The target was a cell wall galactomannoprotein from the fungus Ophiocordyceps australis, possibly a single domain of it. The site was a mostly helical surface, with a hydrophobic stretch bordered by polar and charged side chains. All structures and outcomes here came from computation, and none was measured.

The target sequence: MKFFSQLTAVCLATGAYAAALVPRDAQTIKDVLGRVQGGVDNLDGTVKQFNGDVGPILSSADSLVATIRTGSDDVRNTAPVTDLNDAFSILGPVDELKQHVRTLADDFNAKKNDVSSAKQCGTTRGKLDDIGTNTKTLIDLIVSKVPPSTQGIARDRGKQITDILDEVKANYAADKCVDA

The starting design, a 64-residue minibinder: NHEPEAPTKNDTPRQRERKLARADIWYMELYLELNKDKPSEAERQHVEQLKRDKEAEFRAKFGQ

Here is the predicted structure of the unmutated complex.
Amino acid sequence: MKFFSQLTAVCLATGAYAAALVPRDAQTIKDVLGRVQGGVDNLDGTVKQFNGDVGPILSSADSLVATIRTGSDDVRNTAPVTDLNDAFSILGPVDELKQHVRTLADDFNAKKNDVSSAKQCGTTRGKLDDIGTNTKTLIDLIVSKVPPSTQGIARDRGKQITDILDEVKANYAADKCVDA
Amino acid sequence: NHEPEAPTKNDTPRQRERKLARADIWYMELYLELNKDKPSEAERQHVEQLKRDKEAEFRAKFGQ
């Protein structure tokens, strides 16, 4: 159906303009990015409040992974984004998510010695690996949904997120985070 | 062309909107630079028009 591509934008002098009739593929992707960002912020809150009990960190990490997986399913099921304006509108939210992931990574790095003292290096490393792996899958899916001419840009911006996650996971590697 | 500042937790909704609008313009500029030899002339003209329209909208909403 092409009404969200041309005809409904023209003929919607009525109060029921097409934007209310059909979910847009770009909006689905932006909504997913927003939900993942919320999960990142929730996990960050538990990392900042870490008091020796890793339970909240592990629970919020699991919730974030679930959010990323559900979001990946949503992106997989959306139609490709063909409108260049819509494609450009996804990239700011990717950069926004990157900033929140940077904050999370910094807070994990700041808590490494406390995690070591709690003897939770391996457990935490496993959650960081789960988050990184699932985030990479989501980014690859988003890139696959944008026009080919924008895929290089989208891939570069998404890679900046996965690079941050790889860096914090490496800081928790077995030789860098040793249980005290 | 400075890479746009991403929204942060401390931004108001209007500050976030401004930063995202600036980001859209910046990505259109980046697209035109990276694809100056590749996209069809029609596609290039389309993105140039999108950029001009977004710039006009930005000026109207945010005053520059």

The binder laid two helices and an N-terminal loop against the site. Its helix 1 ran past the target's F88, L91, G92 and I153, its helix 2 sat by L84 and N85, and its loop reached D41, D95, E96, H100 and R157. Every change below was made in the binder, and the residues it touched were the target's unless noted.

The first variant changed Y to F at position 27, in helix 1. The tyrosine had lain against L91, I153 and R157 and hydrogen-bonded to D95 and R157. Predicted binding went up, making this the best design so far. Phenylalanine kept the packing without the hydrogen bonds, which suggested that the ring mattered more than the hydroxyl, though the contacts did not explain the gain.

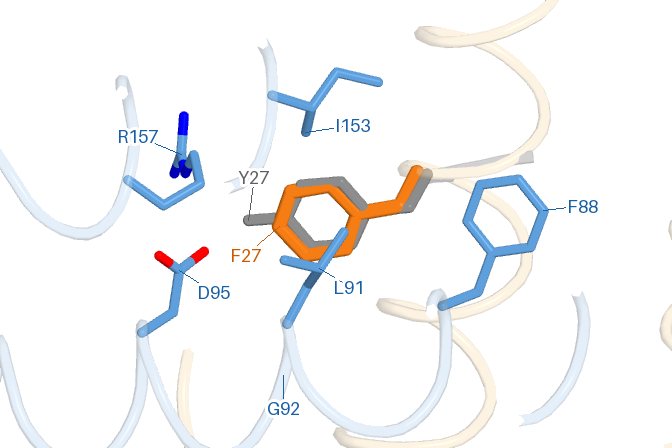
Y to F at position 27 near the target's L91, D95, I153 and R157, with the old side chain gray, the new one orange and target residues blue. Only one of the repeated predictions is pictured each time, with dashes for its possible hydrogen bonds; the description keeps to bonds found in a majority of the models.

On that background came A to M at 21 and L to V at 34, in helix 1, and H to Y at 46, in helix 2. The alanine had no lasting contact, the leucine touched I153, and the histidine grazed L84. The computed verdict was beneficial, and all three were carried forward. Neither M21 nor V34 held a contact, but Y46 hydrogen-bonded to D83 and leaned on L84. The binder's Y31 also gained L84 and a hydrogen bond to S149, while its E43 lost one to that serine. A better fit around L84 may have helped, but no change was isolated.

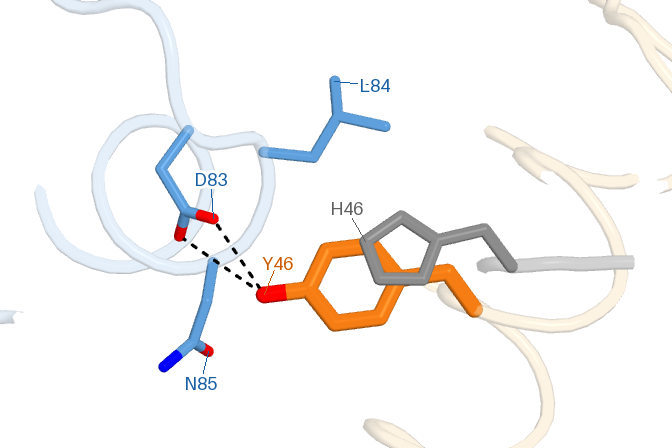
H to Y at position 46, with the target's D83, L84 and N85.

Next was A to P at position 6, where the loop alanine rested on D95. This had essentially no effect on predicted binding and was not kept. Proline touched D95 and Q99, and the loop apparently accepted its rigidity without profiting from it.

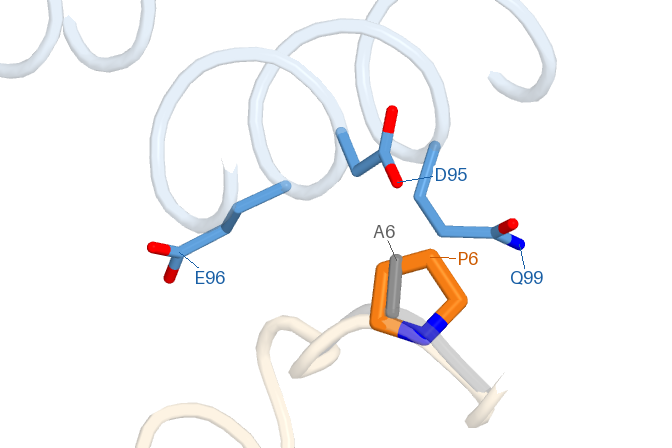
A to P at position 6, with the target's D95, E96 and Q99.

Three helix 1 changes followed: R to E at 16, A to N at 23 and N to T at 35. The arginine had formed a salt bridge with E96, the alanine had brushed G92, and the asparagine had hydrogen-bonded to the S149 backbone. Modelled binding fell sharply, and the set was dropped. N23 met G92, but T35 lost the backbone bond and E16 put a negative charge beside E96. The binder's Y31 also lost its recent gains. Trading attraction for repulsion at 16 was a likely cause, though not separable from the rest.

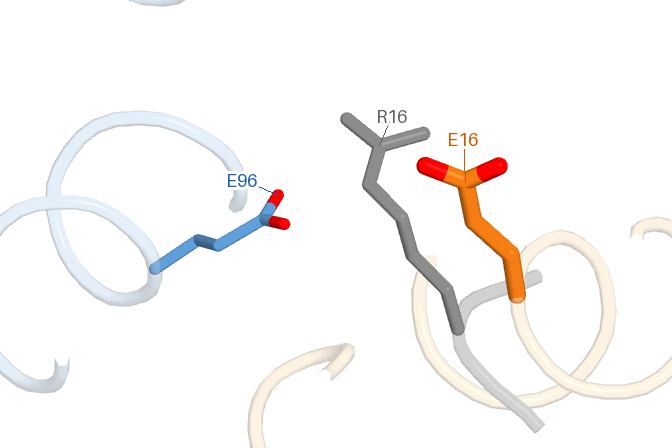
R to E at position 16, with the target's E96.

Another variant combined A to K at 6, M to F at 28 in helix 1, and Y to R at 46. The old residues had touched D95, F88, and the D83 and L84 pair, respectively. The prediction was strongly detrimental, and none was retained. K6 reached D95 and Q99 but approached the like-charged K98, F28 still met F88, and R46 gave up the D83 bond. Repulsion, a stiffer side chain against F88, or a weaker hold near L84 could each have contributed.

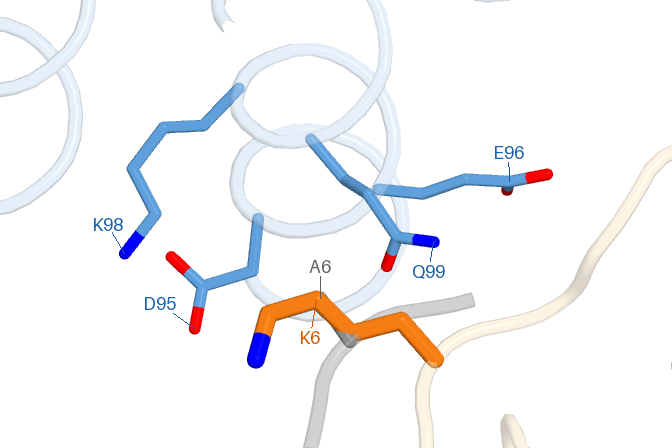
A to K at position 6, with the target's D95, E96, K98 and Q99.

Then A to P at 6 was paired with F to Y at 27 and P to M at 39, between the helices. The alanine had touched D95, the phenylalanine L91, D95, I153 and R157, and the proline nothing consistently. The combination was favorable for predicted binding and became the best design so far. P6 stayed on D95, Y27 restored the hydrogen bonds to D95 and R157, and M39 made no lasting contact. Since proline alone had been neutral and phenylalanine had earlier beaten tyrosine, the gain could have reflected the new background or an indirect effect of M39.

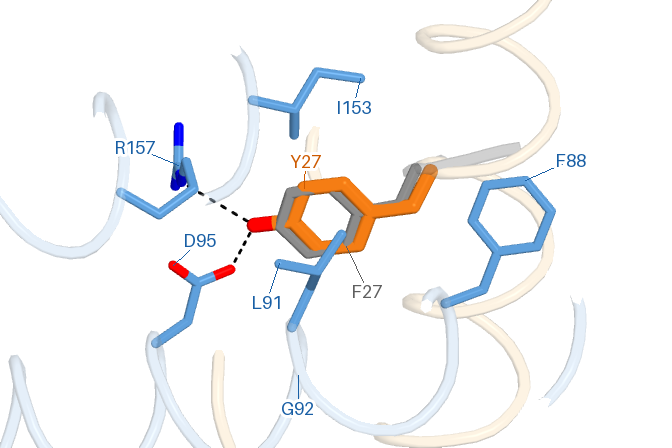
F to Y at position 27, with the target's L91, D95, I153 and R157.

The next change was K to R at position 9, a loop lysine lying against D41 and H100. Predicted binding stayed put, so lysine remained. Arginine formed salt bridges with D41 and D44 in place of that packing, perhaps an even trade, since exposed ion pairs compete with water.

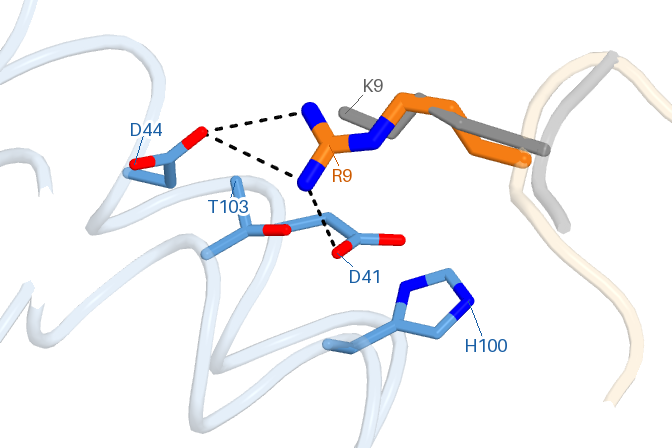
K to R at position 9, with the target's D41, D44 and H100.

That change was also tried with E to K at 3, in the loop, and A to L at 23. The glutamate had paired with R157 while sitting near the like-charged D95, the lysine had touched D41 and H100, and the alanine had skimmed G92. The modelled result was inconsequential, and the set was left behind. K3 paired with D95 but now faced R157, so either charge at that position met both a partner and an opponent. R9 bridged to D41 and D44 but neared K48. L23 settled on G92, and the binder's Y27 lost its bond to R157.

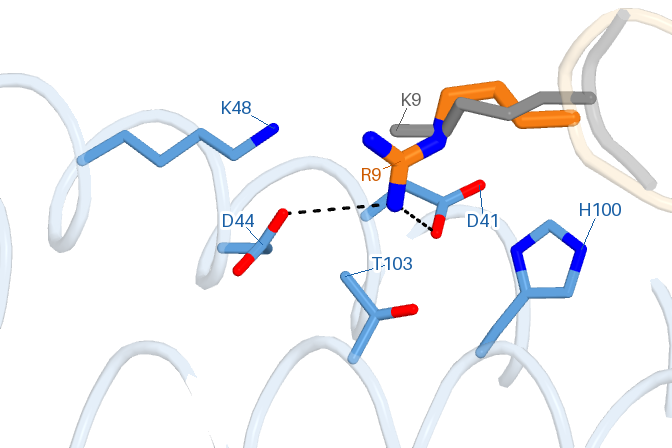
K to R at position 9, with the target's D41, D44, K48 and H100.

E to F at 3 then came with L to T at 20 and L to M at 30, both in helix 1. The glutamate had bridged to R157, and the leucines had covered G92 and I153, respectively. This was very unfavorable in the prediction and was discarded. F3 lay against D95 and R157, and M30 kept I153, but T20 lost hold of the target. Glycine leaves a bare patch on a helix that a short, polar threonine may cover poorly, although the ring between two charges was also suspect.

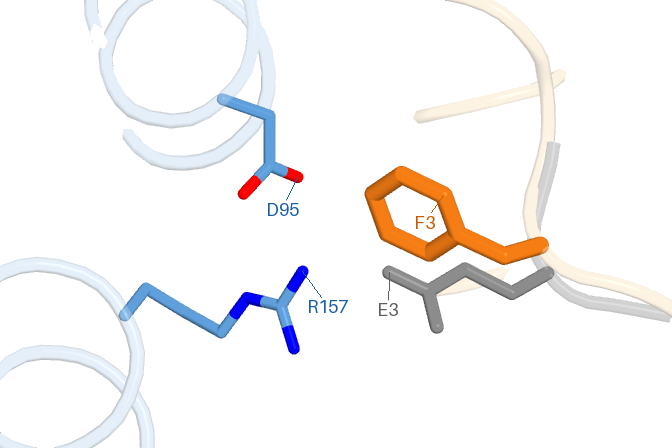
E to F at position 3, with the target's D95 and R157.

The following variant made E to Y at 3, Y to T at 31 in helix 1, and E to A at 43 in helix 2. Besides the salt bridge at 3, this touched a tyrosine that spanned L84, F88, S149 and T150 and hydrogen-bonded to S149, and a glutamate at the fringe of L84. Computed binding went down steeply, and the changes were not kept. Y3 hydrogen-bonded to D95 and lay along R157, A43 made no contact, and T31 retained only F88. The simplest reading was that threonine could not fill the ring's space.

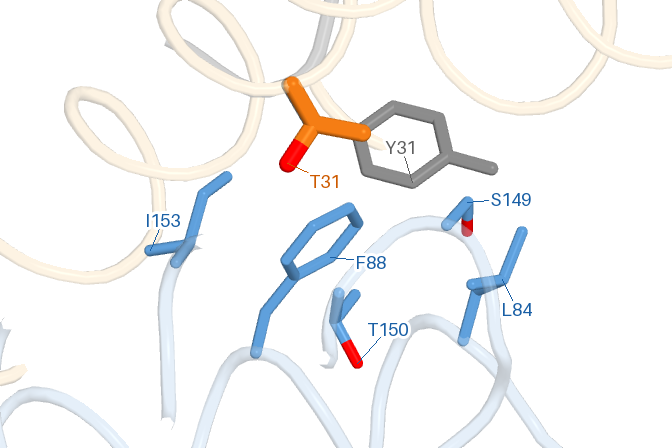
Y to T at position 31, with the target's L84, F88, S149 and T150.

Next came E to V at 3, L to I at 30 and Y to I at 31, replacing the residues on R157, on I153, and across the surface from L84 to T150. The predicted verdict was heavily detrimental, and the best design so far stood. V3 hardly reached R157, I30 held I153, and I31 touched only F88. Hydrophobicity without the ring's reach seemed insufficient at 31, though the lost salt bridge may have added to the cost.

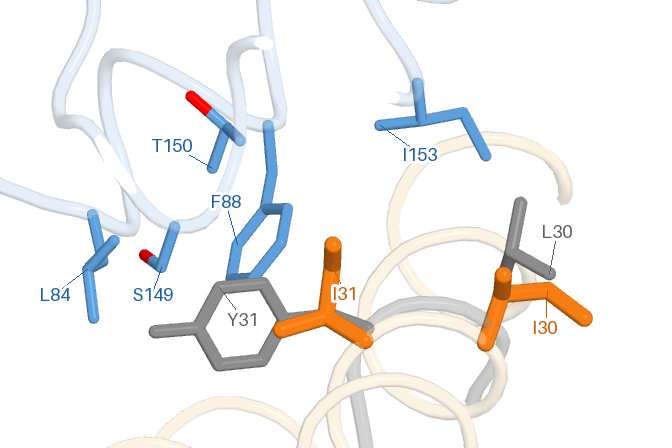
Y to I at position 31 and L to I at 30, with the target's L84, F88, S149, T150 and I153.

The same positions, with the same starting contacts, then took E to D at 3, L to P at 30 and Y to M at 31. The computed effect was severely unfavorable, and these too were dropped. The binder could not be placed reliably, so no new contacts could be read. Proline lacks the amide hydrogen a helix needs and may have disrupted helix 1, which left methionine at 31 hard to judge.

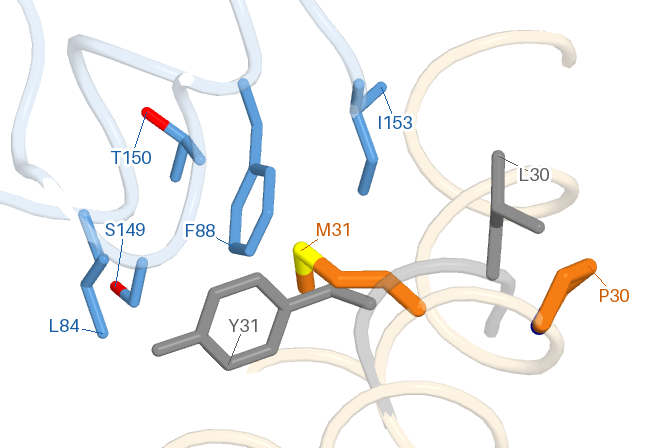
Y to M at position 31 and L to P at 30, with the variant laid onto the earlier design's pose beside the target's L84, F88, S149, T150 and I153.

A single change, E to R at position 43, replaced the glutamate that grazed L84. Expected binding held level, and glutamate stayed. Arginine lay more fully against L84 but found no charged partner, so charge seemed to matter little at this edge.

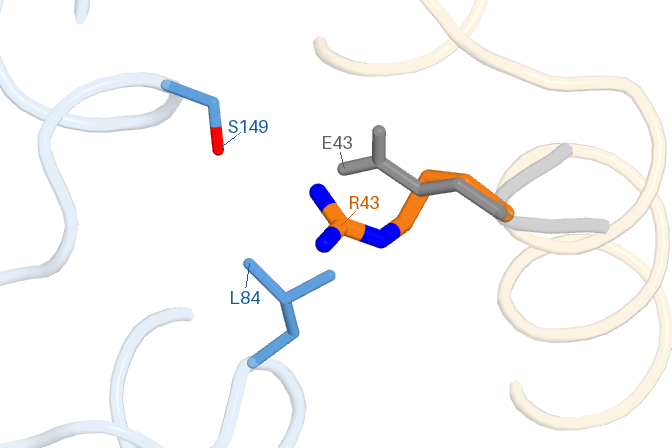
E to R at position 43, with the target's L84 and S149.

Another variant joined E to Q at 3, P to N at 6 and D to M at 24, in helix 1. The glutamate had paired with R157, the proline had rested on D95, and the aspartate had just reached F88 and S89. The prediction barely moved, and nothing was adopted. Q3 hydrogen-bonded to both D95 and R157, N6 bonded to Q99 and the D95 backbone, and M24 covered N85, F88 and S89. However, the binder's K9, V47 and L50 lost H100, F88 and N85, respectively, which may have offset those gains.

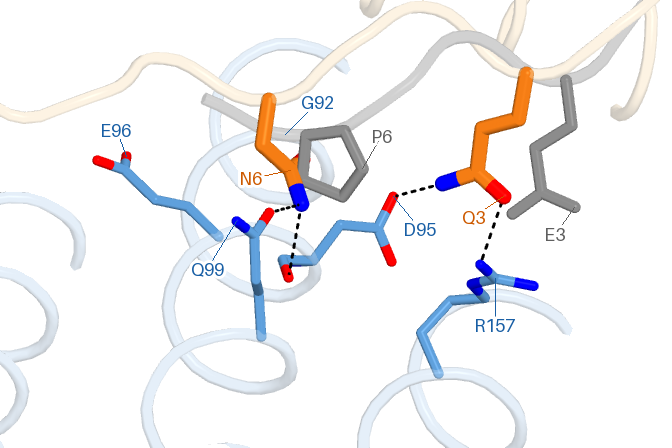
P to N at position 6 and E to Q at 3, with the target's D95, E96, Q99 and R157.

Then came K to G at 9, Y to F at 27 and L to M at 30. The lysine had touched D41 and H100, the tyrosine had its packing and its bonds to D95 and R157, and the leucine had met I153. There was no real effect on modelled binding, and the set was not kept. G9 scarcely reached H100, F27 preserved the ring contacts, M30 stayed on I153, and the binder's W26 picked up R157. Both the lysine and the hydroxyl appeared dispensable in this combination.

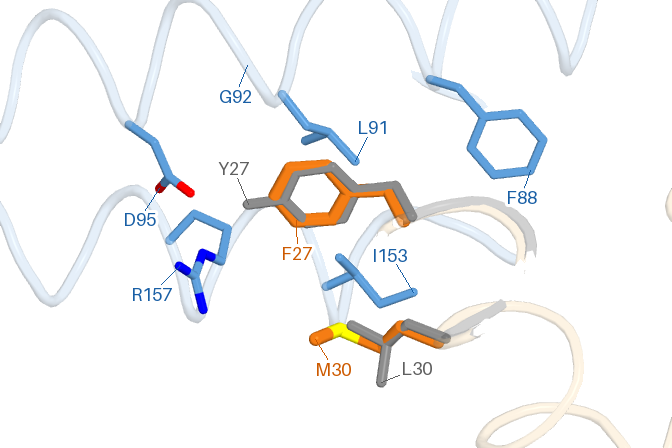
Y to F at position 27 and L to M at 30, with the target's L91, D95, I153 and R157.

Y to R at position 46 was tried alone, on a background where the tyrosine only brushed D83. Predicted binding was about the same, and tyrosine remained. Arginine made no lasting contact. This hinted that the earlier loss involving R46 owed more to K6 or F28, though Y46 had been better engaged then.

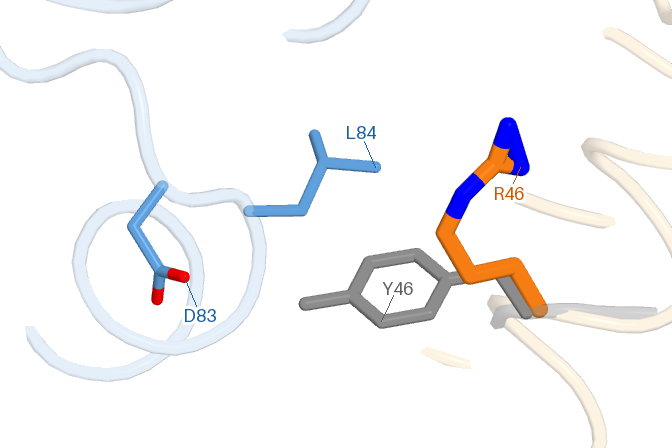
Y to R at position 46, with the target's D83 and L84.

A further variant made H to N at 2, Y to F at 31 and Y to H at 46. The loop histidine had no regular partner, Y31 spanned L84, F88, S149 and T150, and Y46 skimmed D83. The computed verdict was neutral, and the changes were left out. N2 stayed free and H46 grazed L84. F31 lost the S149 hydrogen bond but kept all the packing, again pointing to the ring as the useful part.

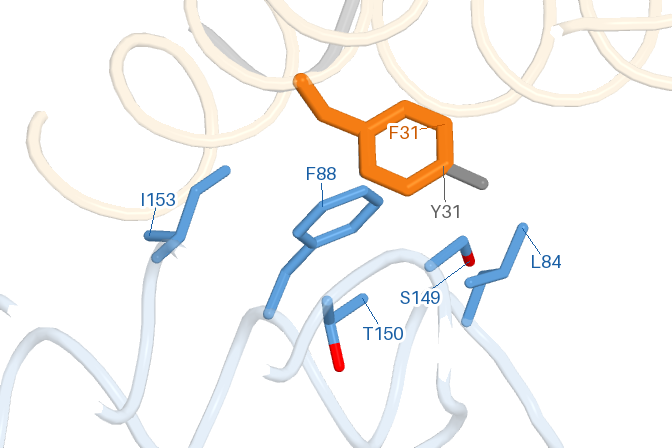
Y to F at position 31, with the target's L84, F88, S149 and T150.

The best design overall was the sixth variant, with a confidently modelled interface and predicted binding far better than the start. It carried A to P at 6, A to M at 21, L to V at 34, P to M at 39 and H to Y at 46, with tyrosine back at 27.

Its sequence: NHEPEPPTKNDTPRQRERKLMRADIWYMELYLEVNKDKMSEAERQYVEQLKRDKEAEFRAKFGQ

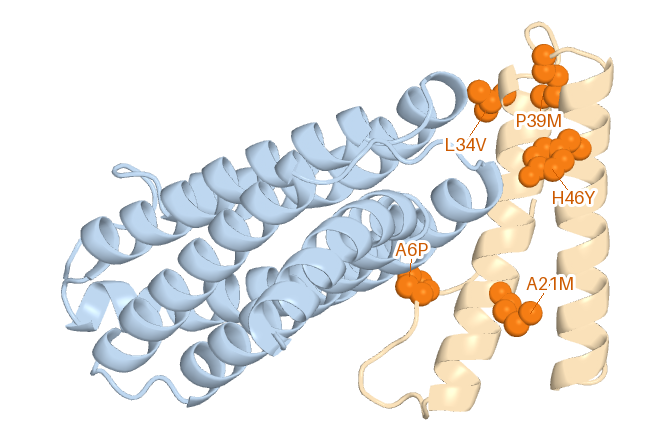
The final complex, with the target pale blue, the binder pale orange and side chains that differ from the start as orange spheres.

For this target, the predictions favored a binder built around two aromatic rings on an unbroken helix: position 31 across the target's L84, F88, S149 and T150, and position 27 against L91, I153 and R157. Tyrosine or phenylalanine served at either. Around them, the favored designs kept methionine at 28 on F88, leucine at 20 over G92, leucine or methionine at 30 on I153, arginine at 16 opposite E96, and asparagine at 35 by the S149 backbone. Binder positions 9, 43 and 46 were permissive, position 6 took alanine, proline or asparagine, and position 3 accepted long polar side chains. Extra polar contacts at the rim brought little predicted benefit. The things to avoid, all inferred from combined changes, were a nonaromatic residue at 31, proline within helix 1, a short polar residue at 20, an acid facing E96, and possibly lysine at 6 near K98 or phenylalanine at 28.